# Shaping a nanobody interface with a DUF302 domain

The nanobody covered a surface of β-strands, adjoining helices and a short loop on its target, a DUF302 domain-containing protein from Pasteurellaceae. All structures and binding outcomes described here were computational predictions, not measurements.

Target sequence: METVEKIKHAVTEKGMKVFTVIDHQAAAKEAGLEMPFSSVVVFGTPKAGTPMMLKSPTLAIDLPIKVLVWEDTKGEVFVTLNDTDTIGKKHGLTEEVYGKLKGAEKLVPTVVTQK

Starting nanobody: QVQLVESGGGSVQAGGSLRLSCAASGNTGSIKNAGWFRQAPGKEREGVAALIISYGLTYYADSVKGRFTVSLDNAKNTVYLQMNSLKPEDTALYYCAAGNNITIRLRTGFLGFDYWGQGTQVTVSA

Predicted starting complex, target first:
């Protein structure tokens, strides 16, 4: 949970919007199931995303940017990111176009590895 | 499948330098992360240096900052570890590692990896 709040704070400081946090553990519990902590922080800006989606409407299925914070069965905490090159290629975009997503996504590894 | 082969280990006097190489073969296009770990006798394996390829970010253990440099040669699918100003405390079996996902383990601040090499021994004598 502390890691999720750290990411939310960092992206907000850079002028991005946190659209939602998807809490998979809470959803599992509501369904009567158990799983370790797993939350997805969904963030971005329309200014960066809209031109890309106009070029390739199907990109919208993979936006906004998502970062997973999760815990394994031994209690170790991890942060997992999407690979922007894979997403861009999936939707037929060039690196010139989707490269702006790389800048926004780079913030997260920097923040979570700082002390 | 990805195979990792380390080379460049050996013995050197304190203050010396070594350059480790890690050649990747197989489905190398799937690799997102690469790094170096080491394990001295009786100690836990520890992260030394790592990079996230698409972001160009590098990570170093505090004990090696300023002395070690990780780099990538895309054309050769080879990751290097340049080790300068070596100390006896750097003596360990050094492992190359690579991963298909951009995943960070928070306890250590180092990347998570899916593939591991066999290791190359580095011995630094006083």
């Amino acid at each position: 949970m502390e890691t999720v709040e750290k990411i939310k704070h960092a992206v907000t400081e850079k002028g991005m919007k946190v659209f939602t946090v998807i809490d998979h553990q809470a959803a599992a519990k509501e369904a009567g199931l158990e799983m370790p902590f797993s939350s997805v922080v969904v963030f971005g800006t329309p200014k960066a995303g809209t031109p890309m989606m106009l070029k390739s409407p199907t990109l919208a299925i993979d936006l906004p940017i998502k970062v997973l914070v999760w815990e394994d069965t031994k209690g170790e905490v991890f942060v997992t990111l999407n690979d922007t090159d894979t997403i861009g290629k999936k939707h037929g975009l060039t690196e010139e176009v989707y490269g702006k997503l790389k800048g926004a996504e780079k913030l997260v590894p920097t923040v979570v590895t700082q002390k | 499948q990805v195979q990792l082969v380390e080379s460049g280990g050996g013995s050197v006097q304190a203050g010396g330098s070594l350059r480790l190489s890690c050649a990747a073969s197989g489905n190398t296009g799937s690799i997102k992360n690469a790094g170096w770990f080491r394990q001295a006798p009786g100690k836990e394996r520890e992260g030394v240096a790592a990079l996230i390829i698409s972001y160009g970010l590098t990570y170093y253990a505090d004990s090696v900052k300023g002395r070690f440099t990780v780099s990538l040669d895309n054309a050769k699918n080879t990751v290097y570890l340049q080790m300068n100003s070596l100390k006896p405390e750097d003596t360990a079996l050094y492992y190359c590692a690579a991963g298909n996902n951009i995943t960070i383990r928070l306890r250590t601040g180092f990347l998570g990896f899916d593939y591991w090499g066999q290791g190359t021994q580095v011995t630094v004598s006083a």

Residues are numbered sequentially along each chain, not by an antibody scheme. In the starting model, binder CDR3 residues Ile102, Ile104 and Leu106 paired backbone to backbone with target Leu81, Val79 and Val77, respectively. CDR2 lay against a target helix, while binder Lys32 in CDR1 formed a salt bridge with target Asp83. Each design was made from, and compared with, the best so far, called the incumbent.

## p.Lys32Phe + p.Leu106Ile + p.Gly109Pro

Against the target, the p.Lys32Phe + p.Leu106Ile + p.Gly109Pro variant was predicted to perform worse than the incumbent. It could not be placed reliably, so its contacts were unknown. Phenylalanine could not keep the salt bridge to target Asp83, isoleucine reshaped a side chain nestled among target Thr3, Val77, Val79 and Val112, and proline restricted the backbone near target Thr113. Any of these might have been responsible.

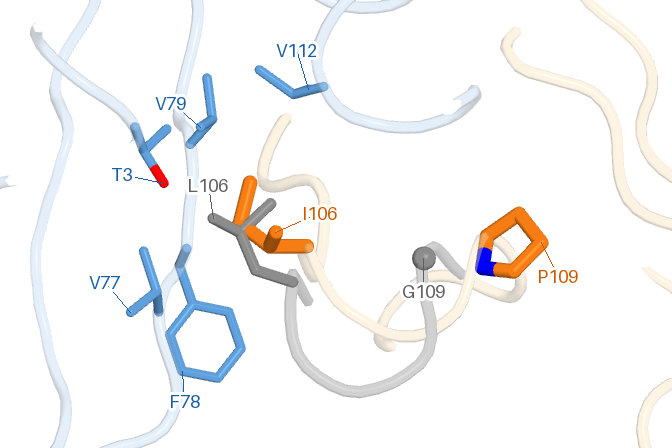
Binder p.Leu106Ile and p.Gly109Pro near target Thr3, Val77, Val79 and Val112, with old side chains gray, new ones orange and target residues blue. Only one of the repeated predictions is pictured each time, with dashes for its possible hydrogen bonds; some don't hold up in repeat predictions, and the text doesn't count them.

## p.Ser54Phe + p.Tyr55Phe + p.Ile104Asn

The p.Ser54Phe + p.Tyr55Phe + p.Ile104Asn replacements severely compromised predicted affinity. No dependable pose emerged. The design added bulk beside target Asp83, Asp85 and Lys102, removed the hydroxyl that had bonded to target Glu105, and put a polar amide where isoleucine had met target Pro109 and Thr113. These plausible costs could not be separated.

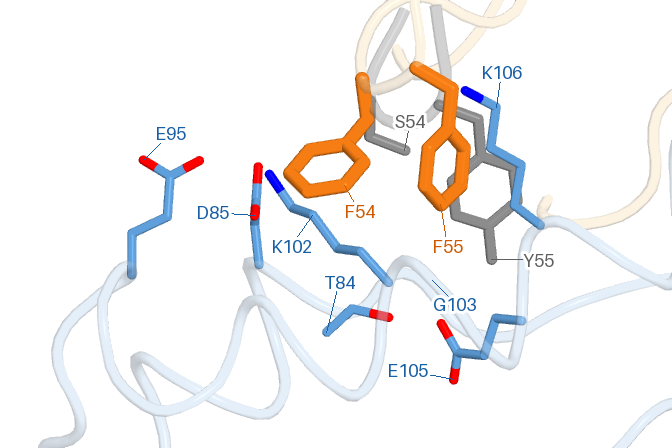
Binder p.Tyr55Phe and p.Ser54Phe, laid onto the incumbent's pose, near target Asp85, Lys102, Glu105 and Lys106.

## p.Arg107Ala

With p.Arg107Ala on the binder, computed binding was flat relative to the incumbent. Arginine had rested against target Glu76 and formed a salt bridge with it, whereas alanine made no lasting contact. Elsewhere, binder Ser54 settled against target Asp85. The ion pair apparently contributed little, as is common where water competes for charges. The starting design was retained.

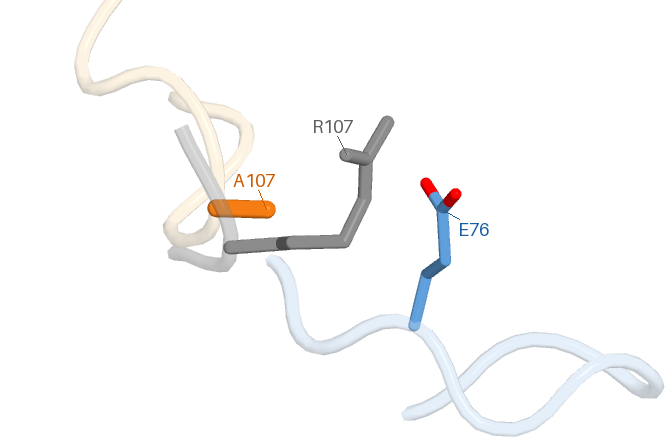
Binder p.Arg107Ala beside target Glu76.

## p.Ile52Tyr + p.Thr103Tyr + p.Ile104Lys

The p.Ile52Tyr + p.Thr103Tyr + p.Ile104Lys variant was predicted to perform far worse than the incumbent. Its placement was uncertain. Binder Ile52 had only grazed target Pro109, but binder Thr103 had touched target Phe78 and hydrogen-bonded to target Thr80. Tyrosine may have crowded that site, and lysine may have brought a charge onto the largely nonpolar patch at target Pro109.

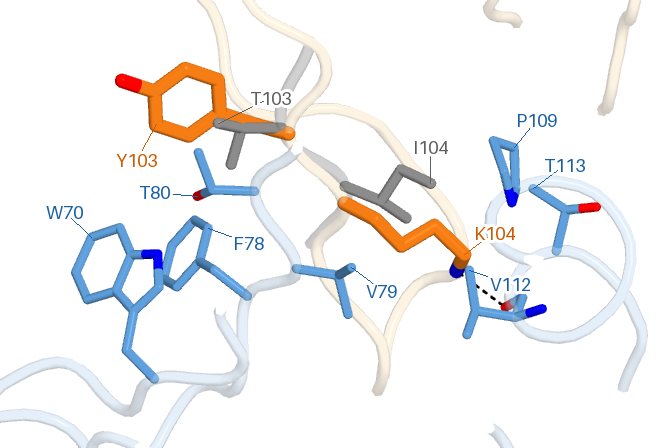
Binder p.Ile104Lys and p.Thr103Tyr near target Phe78, Thr80, Pro109 and Thr113.

## p.Thr108Arg

The p.Thr108Arg replacement left predicted affinity about the same. Neither side chain engaged the target consistently, which probably explained the tolerance. Binder Tyr55 gained hydrogen bonds to target Thr84 and the backbone of target Asn82 without evident benefit, and the incumbent stayed.

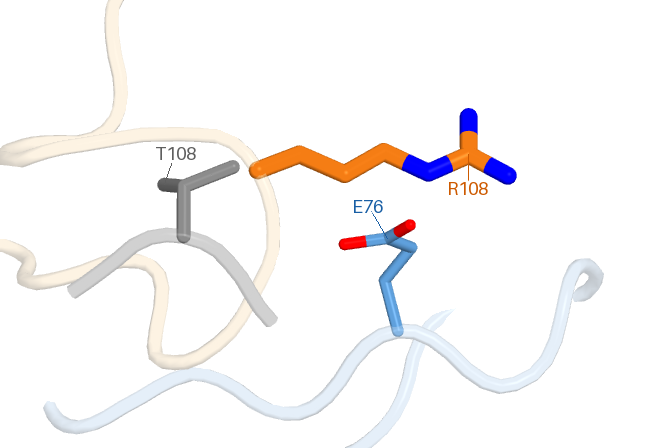
Binder p.Thr108Arg with target Glu76.

## p.Arg105Asn

With p.Arg105Asn on the binder, modelled binding was level with the incumbent's. A hydrogen bond replaced the salt bridge to target Glu76, and contact with target Phe78 persisted. A neutral polar side chain therefore seemed sufficient, although this design was not adopted.

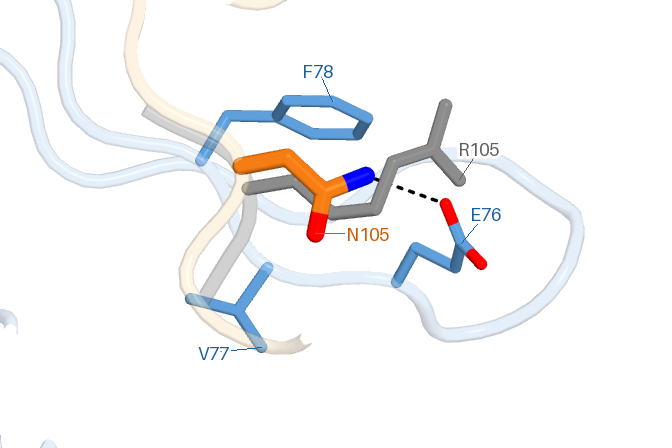
Binder p.Arg105Asn beside target Glu76, Val77 and Phe78.

## p.Gly109Asn

Against the target, the p.Gly109Asn variant was predicted to perform better than the incumbent. Glycine had scarcely reached target Thr113, whereas asparagine lay against it. The added side chain probably extended the interface along the helix and may also have reduced loop flexibility. This design became the incumbent.

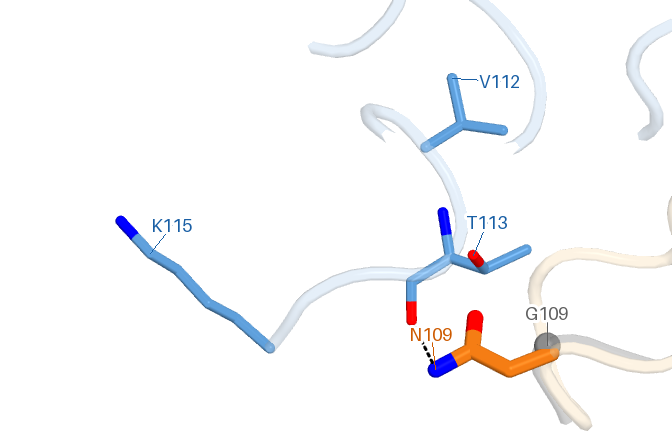
Binder p.Gly109Asn near target Val112, Thr113 and Lys115.

## p.Leu57Phe + p.Leu106Arg + p.Asn109Ser

The p.Leu57Phe + p.Leu106Arg + p.Asn109Ser replacements sharply reduced predicted affinity. Phenylalanine preserved contact with target Pro109. Arginine kept the backbone bond and packing with target Val77 but lost leucine's contacts with target Thr3, Val79 and Val112, while serine let go of target Thr113. Binder Arg107 also left target Glu76 for a backbone bond with target Val112. A charge in the valine-rich pocket was a likely liability, though it was not tested alone.

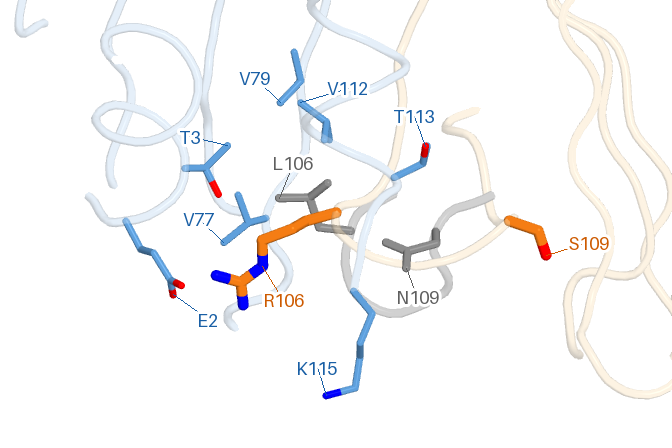
Binder p.Leu106Arg and p.Asn109Ser near target Thr3, Val77, Val79, Val112 and Thr113.

## p.Thr103Ala + p.Ile104Val + p.Leu106Thr

With p.Thr103Ala + p.Ile104Val + p.Leu106Thr on the binder, computed binding fell far below the incumbent's. The complex was too uncertain to assign contacts. Alanine lacked a hydroxyl for target Thr80, and valine and threonine offered less nonpolar surface to target Pro109 and the valine-rich pocket. Since all could still form backbone bonds, the strand pairing seemed to need side-chain support.

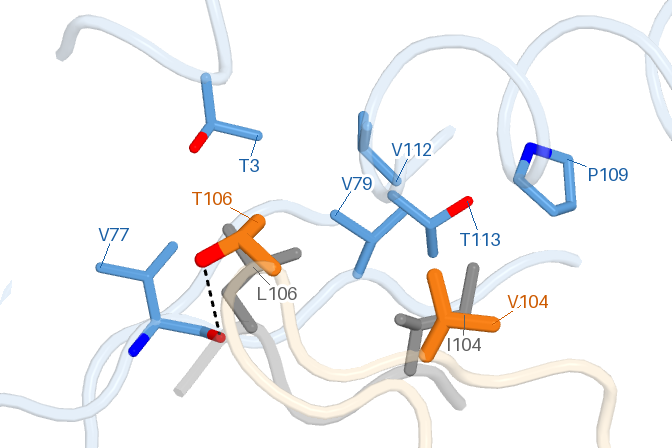
Binder p.Leu106Thr and p.Ile104Val near target Val77, Val79, Pro109 and Val112.

## p.Gly112Val

The p.Gly112Val replacement boosted predicted affinity. Glycine had made no persistent contact, but valine reached target Phe78, whose aromatic ring suits a nonpolar partner. Elsewhere, binder Ser54 and Tyr55 gained hydrogen bonds to target Asp83 and Thr84, respectively, and binder Arg105 settled against target Glu76, so the benefit may have been partly indirect. This design, also carrying p.Gly109Asn, became the incumbent.

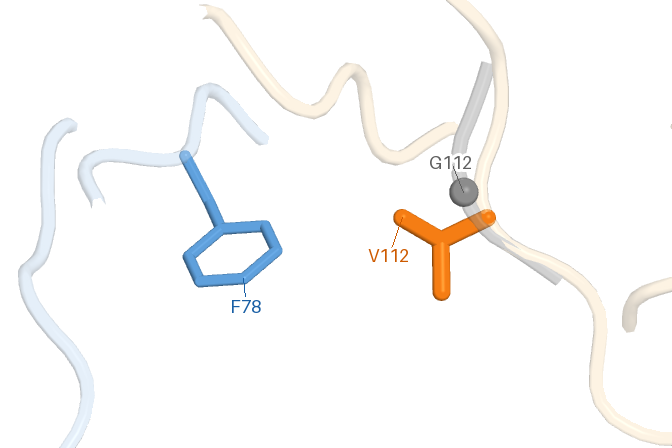
Binder p.Gly112Val beside target Phe78.

## p.Arg105Asn in the binder Asn109, Val112 background

The p.Arg105Asn variant was predicted to perform on par with the new incumbent. Asparagine again kept contact with target Phe78 and hydrogen-bonded to target Glu76, in place of arginine's packing and salt bridge. The charge still appeared dispensable, and the incumbent stood.

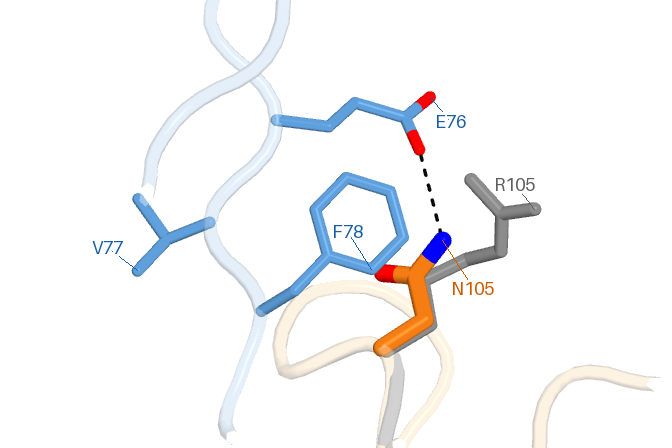
Binder p.Arg105Asn with target Glu76, Val77 and Phe78.

## p.Asn100Thr

The p.Asn100Thr replacement spared predicted affinity. Neither residue made steady contact with the target, so exchanging small polar side chains presumably altered little. The replacement was not carried forward.

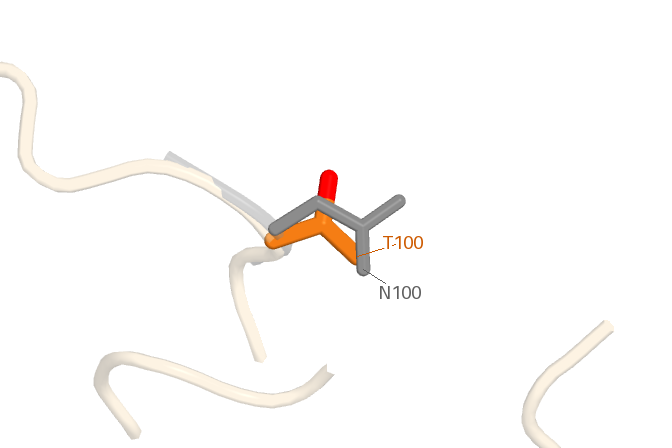
Binder p.Asn100Thr, with no target residue close enough to be drawn.

## p.Arg107Ala in the binder Asn109, Val112 background

Against the target, the p.Arg107Ala variant was predicted to roughly match the incumbent, which was kept. Alanine gave up both packing and the salt bridge with target Glu76, and binder Arg105 lost its packing there too. Once more, arginine at binder position 107 seemed optional.

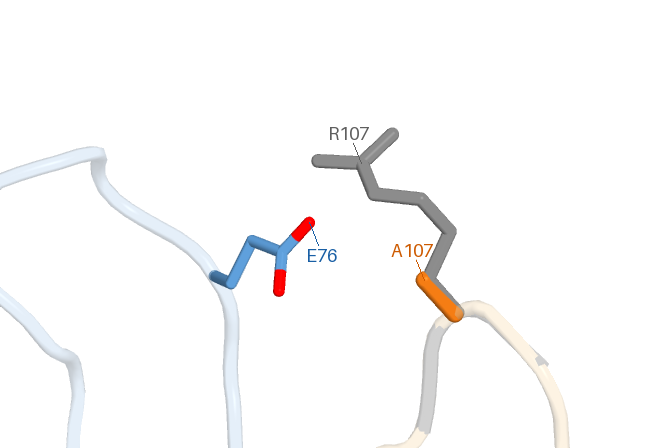
Binder p.Arg107Ala near target Glu76.

## p.Ile102Leu

The p.Ile102Leu replacement compromised predicted affinity. Leucine kept the backbone bond to target Leu81 and the packing against target Leu81 and Asp83, so local contacts did not explain the loss. Farther away, binder Tyr55 traded its bond to target Thr84 for contact with target Pro109, and binder Leu106 lost touch with target Val112. The β-branched isoleucine, which favors extended backbones, may have seated the strand better, and it was retained.

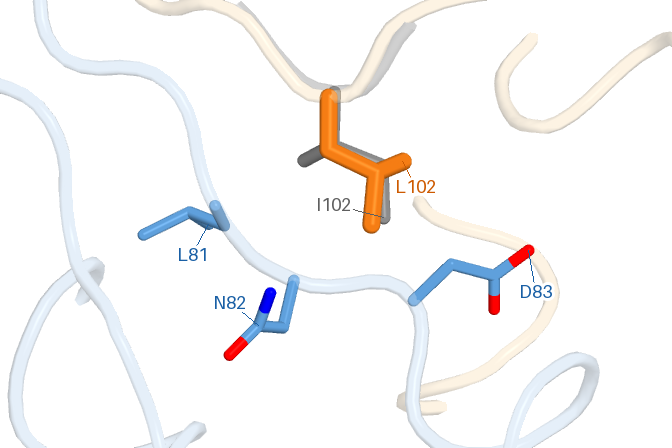
Binder p.Ile102Leu beside target Leu81, Asn82 and Asp83.

## p.Arg105Asn + p.Thr108Arg + p.Leu111Pro

With p.Arg105Asn + p.Thr108Arg + p.Leu111Pro on the binder, computed binding rose above the incumbent's. Asparagine exchanged the salt bridge to target Glu76 for a hydrogen bond and stayed against target Phe78. Binder positions 108 and 111 had no lasting target contact before or after. Binder Tyr59 and Ile104 lost packing with target Thr113, as did binder Arg107 with target Glu76, so the contacts did not explain the gain. The first two replacements had been neutral singly. Proline might have stiffened the loop favorably, but it was never tested alone, and all three were adopted together.

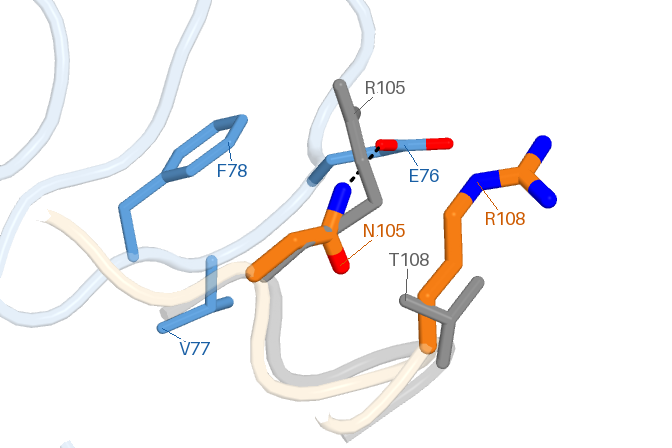
Binder p.Arg105Asn and p.Thr108Arg near target Glu76, Val77 and Phe78.

## p.Arg105Asn + p.Thr108Arg + p.Gly109Asn + p.Leu111Pro + p.Gly112Val

The best design overall combined these five replacements. Its interface was modelled with confidence, and it was predicted to bind far better than the starting nanobody.

Final nanobody: QVQLVESGGGSVQAGGSLRLSCAASGNTGSIKNAGWFRQAPGKEREGVAALIISYGLTYYADSVKGRFTVSLDNAKNTVYLQMNSLKPEDTALYYCAAGNNITINLRRNFPVFDYWGQGTQVTVSA

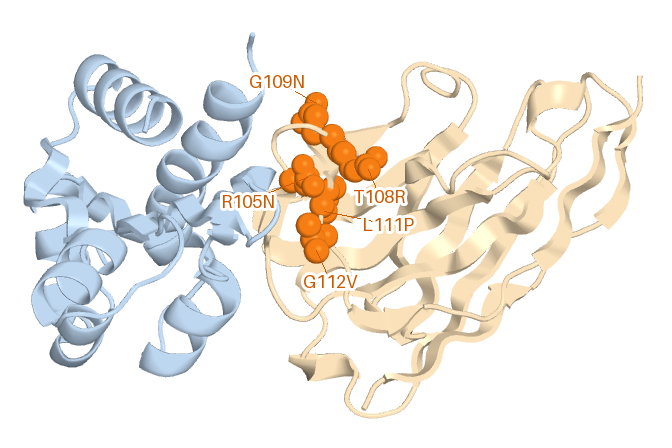
The final complex, with the target pale blue, the binder pale orange and side chains that differ from the start shown as orange spheres.

The predictions favored a CDR3 strand paired with target Val77 through Leu81. On the binder, this meant isoleucine rather than leucine at 102, a small hydrogen-bonding residue at 103, and substantial nonpolar side chains at 104 and 106. Binder Lys32, Ser54 and Tyr55 supplied polar contacts beside the strand, and binder Leu57 covered target Pro109, though none was tested singly. The clearest gains came from replacing binder glycines with Asn109, against target Thr113, and Val112, against target Phe78. Positive charge was individually optional at binder positions 105 and 107. The predictions argued against smaller, polar or charged residues at binder positions 104 and 106, with the caution that such replacements always came in combination.